# Swaps in a minibinder against a DUF3617 domain-containing protein

The target was a DUF3617 domain-containing protein from an unclassified Sphingomonas.

Target sequence: MRHLVIIPLLLLAACSDDAPPVDKRAGEAKQLQAGAYEVQAKVISLTATDLGKPASSLKAGDVAVLKGCVAADGTPDHSLFIETGDVCSPTQSYSRSAILNIQLNCTRKGAAGSVNYSVDGQFTADAFTAKVTTGTSFTTPDDYLLMRELSGKRVGNCPAAGAAVAKG

Starting binder sequence: RLLILIILLFIFRRIFRRQQRLFNRIEQRIIRRIQRNQRNNNNRFRFRRILRILRMFQRIQQDHQRFMRRIMKLLIRLIERF

The predicted pose of the binder on its target:
């Protein structure tokens, strides 16, 4: 019952917040160009969401470089968004019309439970920006909520054996 | 008492999975509407408004899913105390 009451209040608040304007020519990038991408992932915040110390040592301002491919159909590989050691399956994947909107459910090596990624962003033909929210549901009391800002750029072609997946 | 907790956990997992499927369907409808509006390109204000609605819905959905997972984690902790 509490969750149903919260929905109207959140709708009102979100109406005042702007999504980044899509000020590029509309429809110019129908899909993200296939190839190899390099991503700078900046940590915005890490928040403990259980009673213990978070299972991450990341701090606001930390920057990591992620690498991976975008498939011929414009679908980005999960390695562009995820922390090392996570194995993921998508629950939602939409990467068309300059909109990047992906949700991943993952497991982390050495942990019991799950990790969820929510990717919300925009792209041009050869670049993207996204906010990625990571939430954990581990059996241990070390859950966290991680917010990162990602900036990705195409740096070349993926190898001809690019079907060999870069594993995270 | 222990049986009741296990039954509640099972019921909660069923409810959670049903709710996830419902939220996924609603999300897909909103995304399809975004795609139709992008193709028609009739009104940039409407496009931005639907995008804001999508992002808001996703935040609410994720907050709800995190809450439900915390409840299930609490139930598991209570069961383990036996």

All structures and binding effects here were computed, not measured, and may be mistaken.

## Round 1: Q38F, D63N and F67Q

With these swaps made, binding was predicted to be much poorer. Q38, on the binder's first helix, had rested against target S97, while D63 and F67, on its second, had no lasting contact. The variant could not be placed reliably on the target. A bulky, nonpolar ring may have suited the polar loop at S97 badly, but the other swaps could also have contributed. The starting design remained the parent, the best design so far and the basis for the next round.

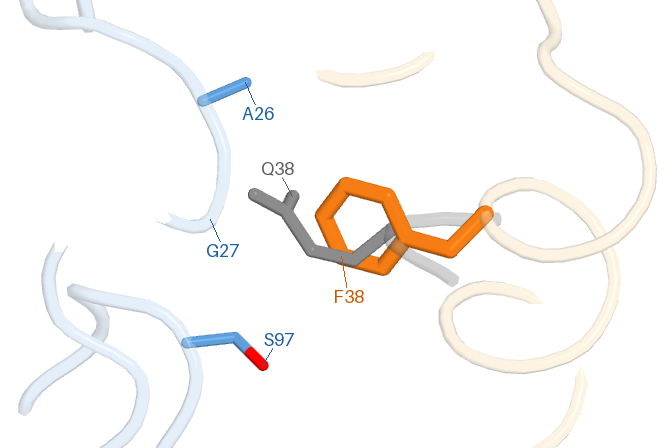
Q38F overlaid on the parent's pose near target A26, G27 and S97, with the old side chain gray, the new one orange and target residues blue. The close-ups each come from a single predicted structure, whose polar contacts are dashed; some don't hold up in repeat predictions, and the text doesn't count them.

## Round 2: Q38D, M56R and H64N

With this trio installed, the design was expected to be a superior binder, and it became the parent. Where Q38 had only leaned on target S97, D38 hydrogen-bonded to target Y94 and S97 and formed a salt bridge with target R96. A carboxylate suits such a site because it accepts hydrogen bonds from hydroxyls and complements arginine's charge.

Binder R56 and N64 made no lasting contact, so the aspartate seemed the likeliest contributor. The pose also shifted, costing binder R70 its hydrogen bond to the backbone of target T49.

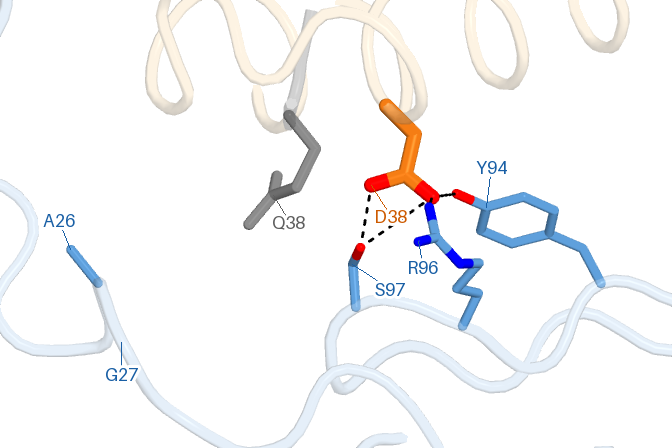
Q38D beside target Y94, R96 and S97.

## Round 3: Q35R, L51V and R70K

In this variant, the modelled interaction was strengthened, and all three swaps were carried forward. R35 lay against target Y94 as the glutamine had, and the smaller V51 kept leucine's hydrophobic contact with target I99. K70 packed against target T49 and hydrogen-bonded to its backbone, where R70 had only grazed it. The binder also moved, and the gain could not be assigned to one swap.

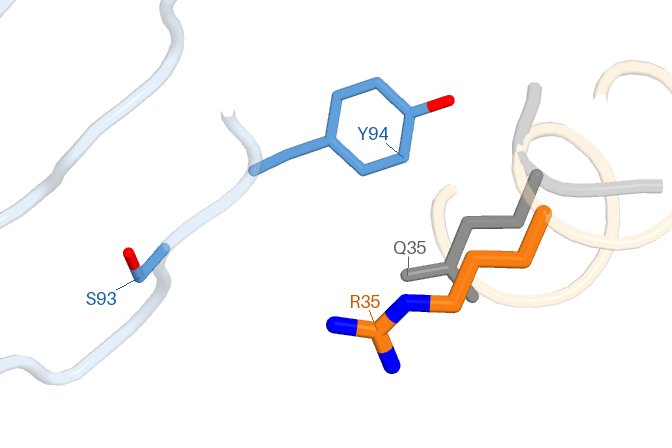
Q35R beside target S93 and Y94.

## Round 4: E27D, R35P and K70R

The predicted interaction suffered badly, and the parent was kept. The shorter D27 scarcely reached target Q92, and P35 gave up the contact with target Y94, although R70 still bonded to the backbone of target T49. In the shifted pose, binder D38 lost its hydrogen bonds and salt bridge, and binder R36 approached the like-charged target R96. Proline lacks the backbone NH that a helix relies on, so it plausibly distorted this stretch.

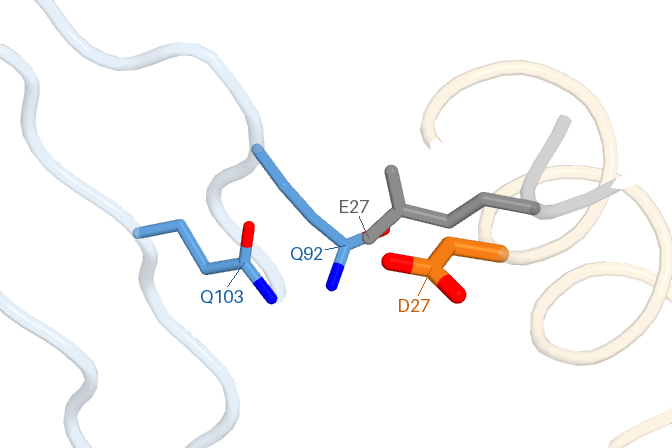
E27D near target Q92 and Q103.

## Round 5: D38M, V51Y and R69D

Modelled with the target, this variant seemed a far weaker binder and was dropped. No dependable pose emerged. Methionine could not have reproduced D38's charge pairing with target R96, and tyrosine may have crowded the spot where V51 met target I99. R69 had only brushed target S114 and S137, but its charge reversal could also have mattered.

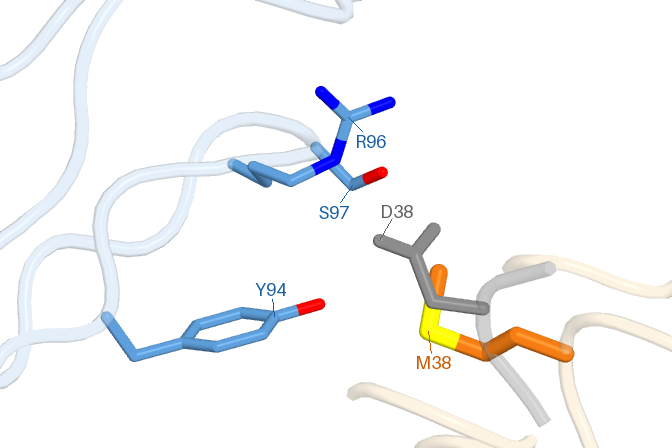
D38M overlaid on the parent's pose near target Y94, R96 and S97.

## Round 6: E27D, R55Q and M68N

Once these swaps were made, binding was predicted to be poorer, so the parent stood. Binder R55 had formed a salt bridge with target D120 and a hydrogen bond to the backbone of target G121. The neutral, shorter Q55 still lay against D120 but made neither bond, a plausible source of the loss. D27 also loosened the contact with target Q92, while binder position 68 had no steady partner before or after.

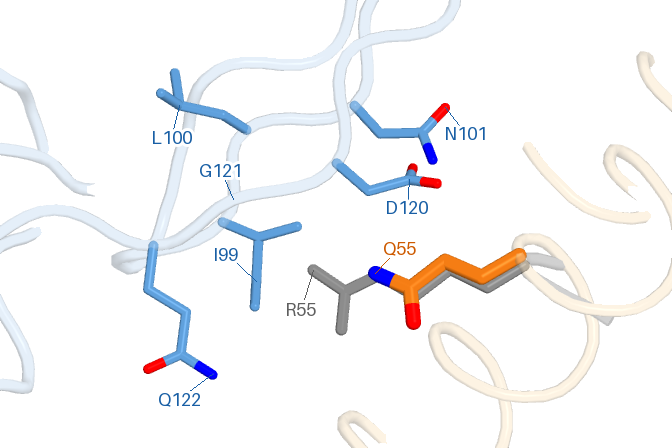
R55Q among target N101, D120 and G121.

## Round 7: L22S, R56K and Q62L

Carrying these swaps, the design was expected to be a roughly equivalent binder, and it did not replace the parent. L62 gave up glutamine's hydrogen bonds to target Q103 and S118, K56 lost a faint contact with target D17, and binder position 22 stayed out of contact. The bonds from Q62 therefore seemed dispensable, perhaps because polar groups at a surface can bond to water about as well as to each other.

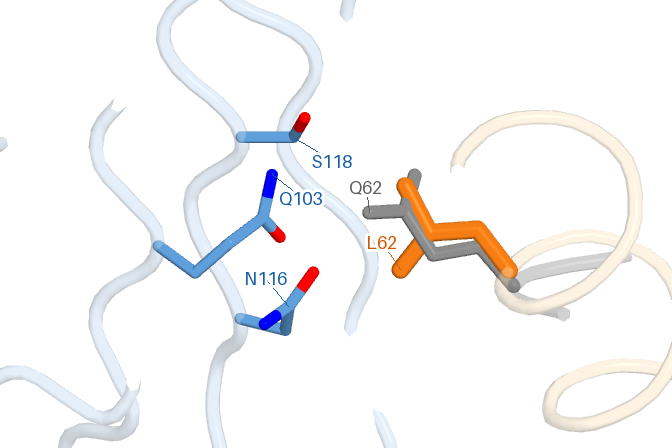
Q62L near target Q103, N116 and S118.

## Round 8: R56M, N64H and K70R

In this variant, the computed interaction was essentially preserved, and the parent stayed. All three positions had returned to their starting residues. M56 and H64 made no lasting contact, and in a shifted pose R70 lost lysine's bond to the backbone of target T49.

Reversions help to untangle earlier gains. These suggested that Q38D had driven round 2, and that round 3 owed more to Q35R or L51V than to the new hydrogen bond from K70.

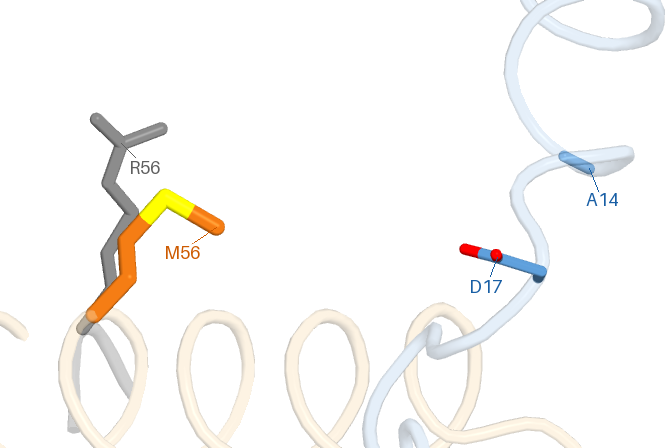
R56M near target A14 and D17.

## Round 9: Q58T, F67I and M68I

The modelled interaction suffered heavily, and the swaps were discarded. Binder Q58 had hydrogen-bonded to target N101, which the shorter threonine hardly reached. Neither isoleucine held a contact. The binder moved and picked up contacts elsewhere, but its D38 lost the bonds to target Y94 and R96. All three new residues were beta-branched, a shape that helices accommodate poorly, so strain in the second helix may have added to the cost.

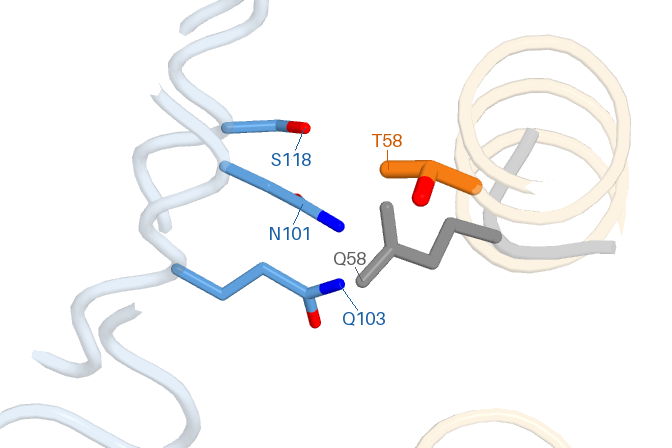
Q58T near target N101, Q103 and S118.

## Round 10: D38P, R69Q and R77Q

In the model, this variant appeared to bind far more weakly, and the parent was retained. It had no trustworthy pose, leaving only the old contacts as evidence. The swaps removed the charges behind the salt bridges from binder D38 to target R96 and from binder R77 to target D50, and put a proline in the first helix. Any of these could have hurt.

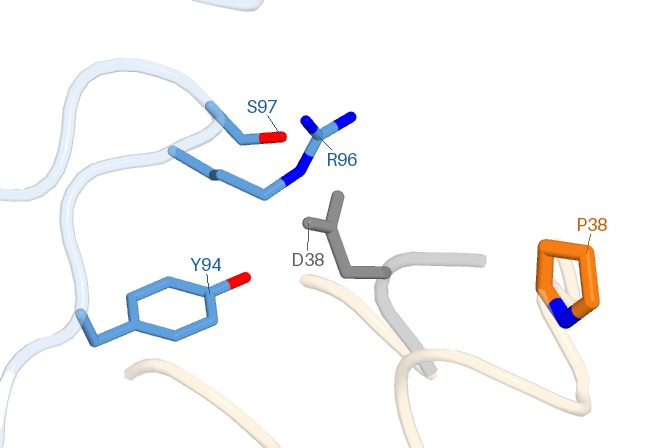
D38P overlaid on the parent's pose near target Y94, R96 and S97.

## Round 11: R52T, R55P and Q58G

With these swaps made, predicted binding was much poorer, and none was kept. P55 lay against target N101 in place of arginine's contacts with target D120 and G121, and G58 had no side chain to bond with N101. Binder position 52 remained without a partner. Proline and glycine a turn apart probably destabilized the helix. In the altered pose, binder R59 took over the salt bridge to D120, but binder R35 and D38 let go of target Y94, and binder F47 left target I99.

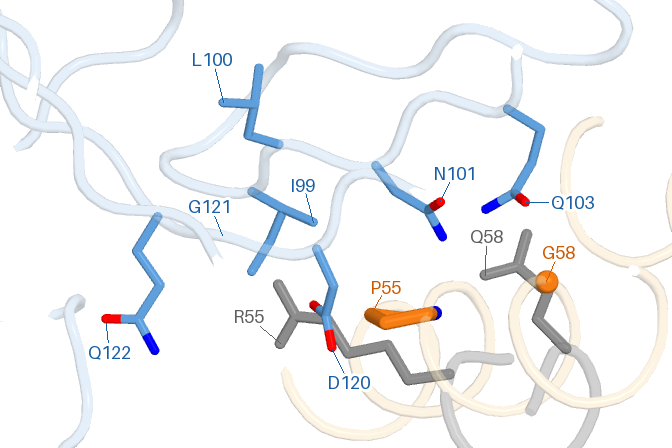
R55P and Q58G among target N101, Q103, D120 and G121.

## Round 12: L54I, R56D and R77K

With these installed, the design was predicted to be a markedly inferior binder and was set aside. K77 kept the positive charge but not the salt bridge with target D50, perhaps because lysine lacks arginine's reach and broad bonding group. D56 put a negative charge where arginine had skimmed target D17, which may have been repulsive. I54, like the leucine, only grazed target N101. The pose shifted, and the effects could not be separated.

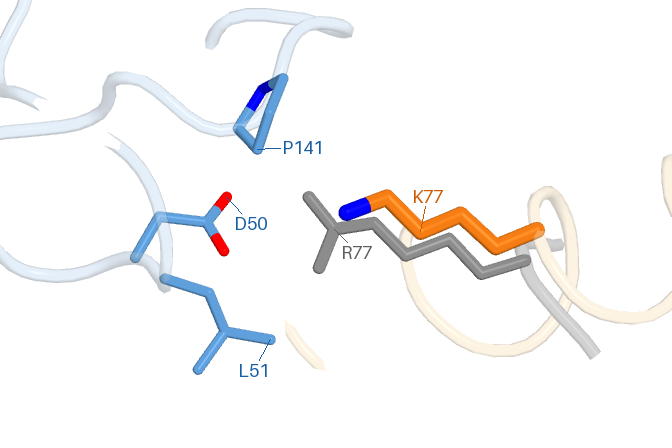
R77K near target D50, L51 and P141.

## Round 13: I34V, N37A and F47Y

In this variant, the predicted interaction was strengthened, making it the new parent. Binder F47 had packed against target S97 and I99. Y47 kept both contacts, added packing and a hydrogen bond with target Y94, and bonded to the backbone of target R96 and S97. A ring tipped with a hydroxyl seemed well matched to a site offering both nonpolar surface and backbone partners, although this swap was never tested alone.

V34 still rested on target Y94, and A37 made no lasting contact. Binder D38 lost its own bond to Y94, and binder E27 no longer packed against target Q92.

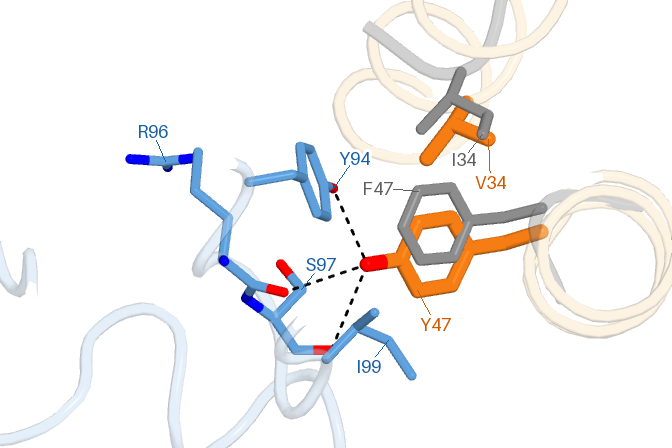
F47Y and I34V beside target Y94, R96, S97 and I99.

## Round 14: Q58G, R66Y and R77H

The computed interaction suffered severely, and the parent was unchanged. The variant found no reliable pose. In the parent, Q58 had bonded to target N101, R66 had lain against target L145, and R77 had paired with target D50. Glycine could not supply that side-chain bond, and histidine, shorter and mostly neutral, was probably a poor substitute in a salt bridge. The tyrosine's share was unknown.

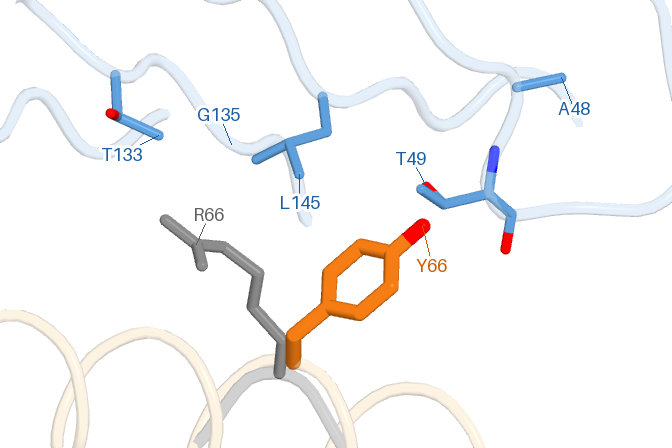
R66Y overlaid on the parent's pose near target T49, T133 and L145.

## Round 15: R55V, R56F and Q58H

Modelled in the complex, this variant seemed a much weaker binder and was not kept. H58 retained the hydrogen bond to target N101 and packed against target N101 and Q103. V55 still touched target D120 but lost the bond to the backbone of target G121, and F56 lost arginine's contact with target A14. As the pose moved, binder R35 left target Y94 and binder Y47 left target I99. Keeping the bond to N101 was apparently not enough.

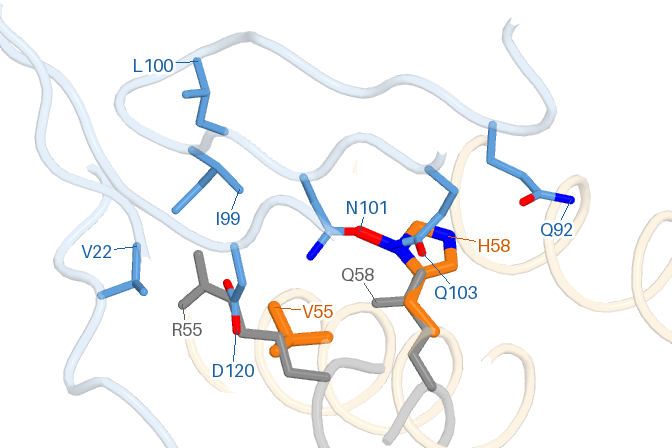
R55V and Q58H among target I99, N101, Q103 and D120.

## Round 16: Q19R, N41D and R55Y

After these swaps, binding was expected to be poorer, and the parent stood. Y55 packed against target N101 and D120, but lacked arginine's charge and its bond to the backbone of target G121. The pose shifted, and binder Q62 lost its bond to target Q103. Since binder R19 and D41 made no lasting contact, position 55 was the likeliest cause, with packing an incomplete replacement for polar interactions.

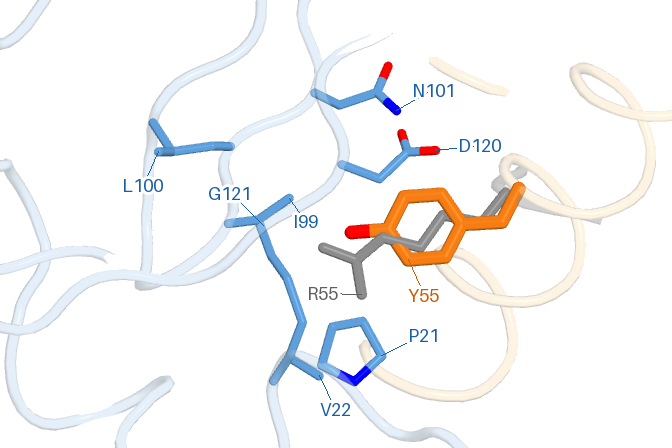
R55Y among target N101, D120 and G121.

## Round 17: D38M, R69H and R77F

With this set installed, the design was predicted to be a greatly inferior binder and was dropped. It could not be positioned with confidence. As in round 10, the binder lost its charged partners for both target R96 and target D50, this time to nonpolar side chains. That was a plausible explanation, though binder R69 changed every time D38 was replaced, so its role remained open.

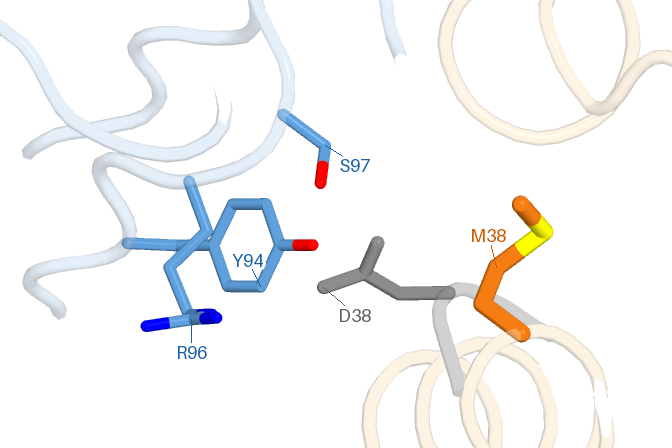
D38M laid onto the parent's pose beside target Y94, R96 and S97.

## Round 18: Q58L, Q62S and R77Y

The predicted interaction suffered greatly, and the parent was kept. No credible pose was found. Leucine could not have made Q58's hydrogen bond to target N101, nor tyrosine R77's salt bridge with target D50. Because binder Q62 had been replaced without evident cost in round 7, the other two swaps were the stronger suspects.

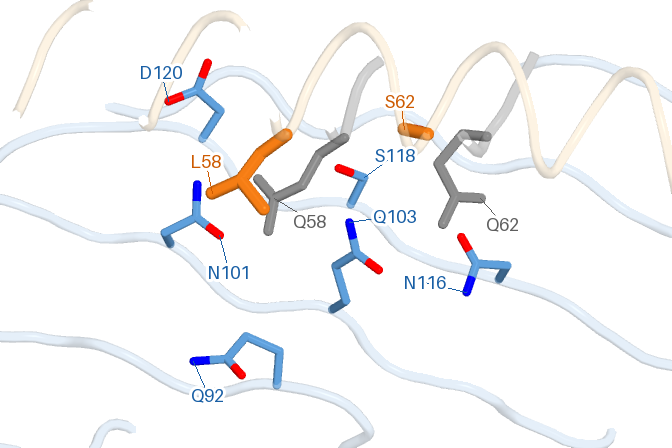
Q58L and Q62S near target N101, Q103 and S118.

## The best design: I34V, Q35R, N37A, Q38D, F47Y, L51V, M56R, H64N and R70K

The best design came from round 13 and included the swaps of rounds 2 and 3. It was predicted to bind far better than the start, and its interface was modelled with confidence.

Final binder sequence: RLLILIILLFIFRRIFRRQQRLFNRIEQRIIRRVRRADRNNNNRFRYRRIVRILRRFQRIQQDNQRFMRKIMKLLIRLIERF

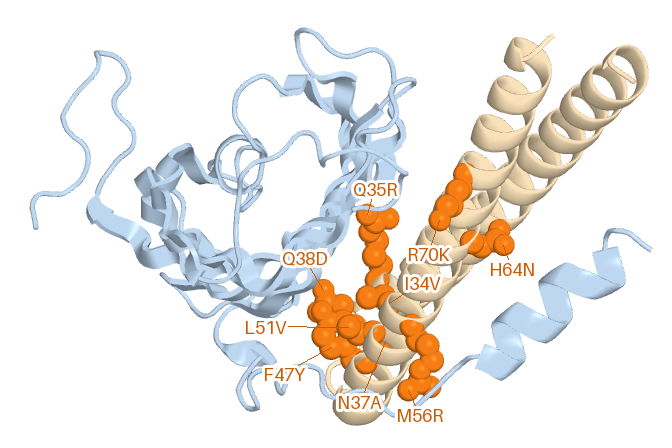
The whole final complex, with the target pale blue, the binder pale orange and side chains that differ from the start as orange spheres.

## What the predictions favored

Around target Y94, R96, S97 and I99, the predictions favored polar bonds combined with packing. The preferred binder had an aspartate at 38 to pair with R96, a tyrosine at 47 to pack and reach the target backbone, small hydrophobic residues at 34 and 51, and an arginine at 35 lying against Y94.

Along the binder's second helix, they favored arginine at 55 beside target D120 and G121, glutamine at 58 for target N101, and arginine at 77 for target D50. Every variant that replaced one of these fared worse, though always with other swaps present. Binder K73 paired with target D50 and D143 and bonded to the backbone of target F138 and T140, so it looked worth keeping, but it was never varied. Binder positions 62 and 70 tolerated the loss of their hydrogen bonds.

The changes to avoid, on these predictions, were bulky or nonpolar residues at binder position 38, loss of the long polar side chains at 55, 58 and 77, and proline or glycine within the contacting helices.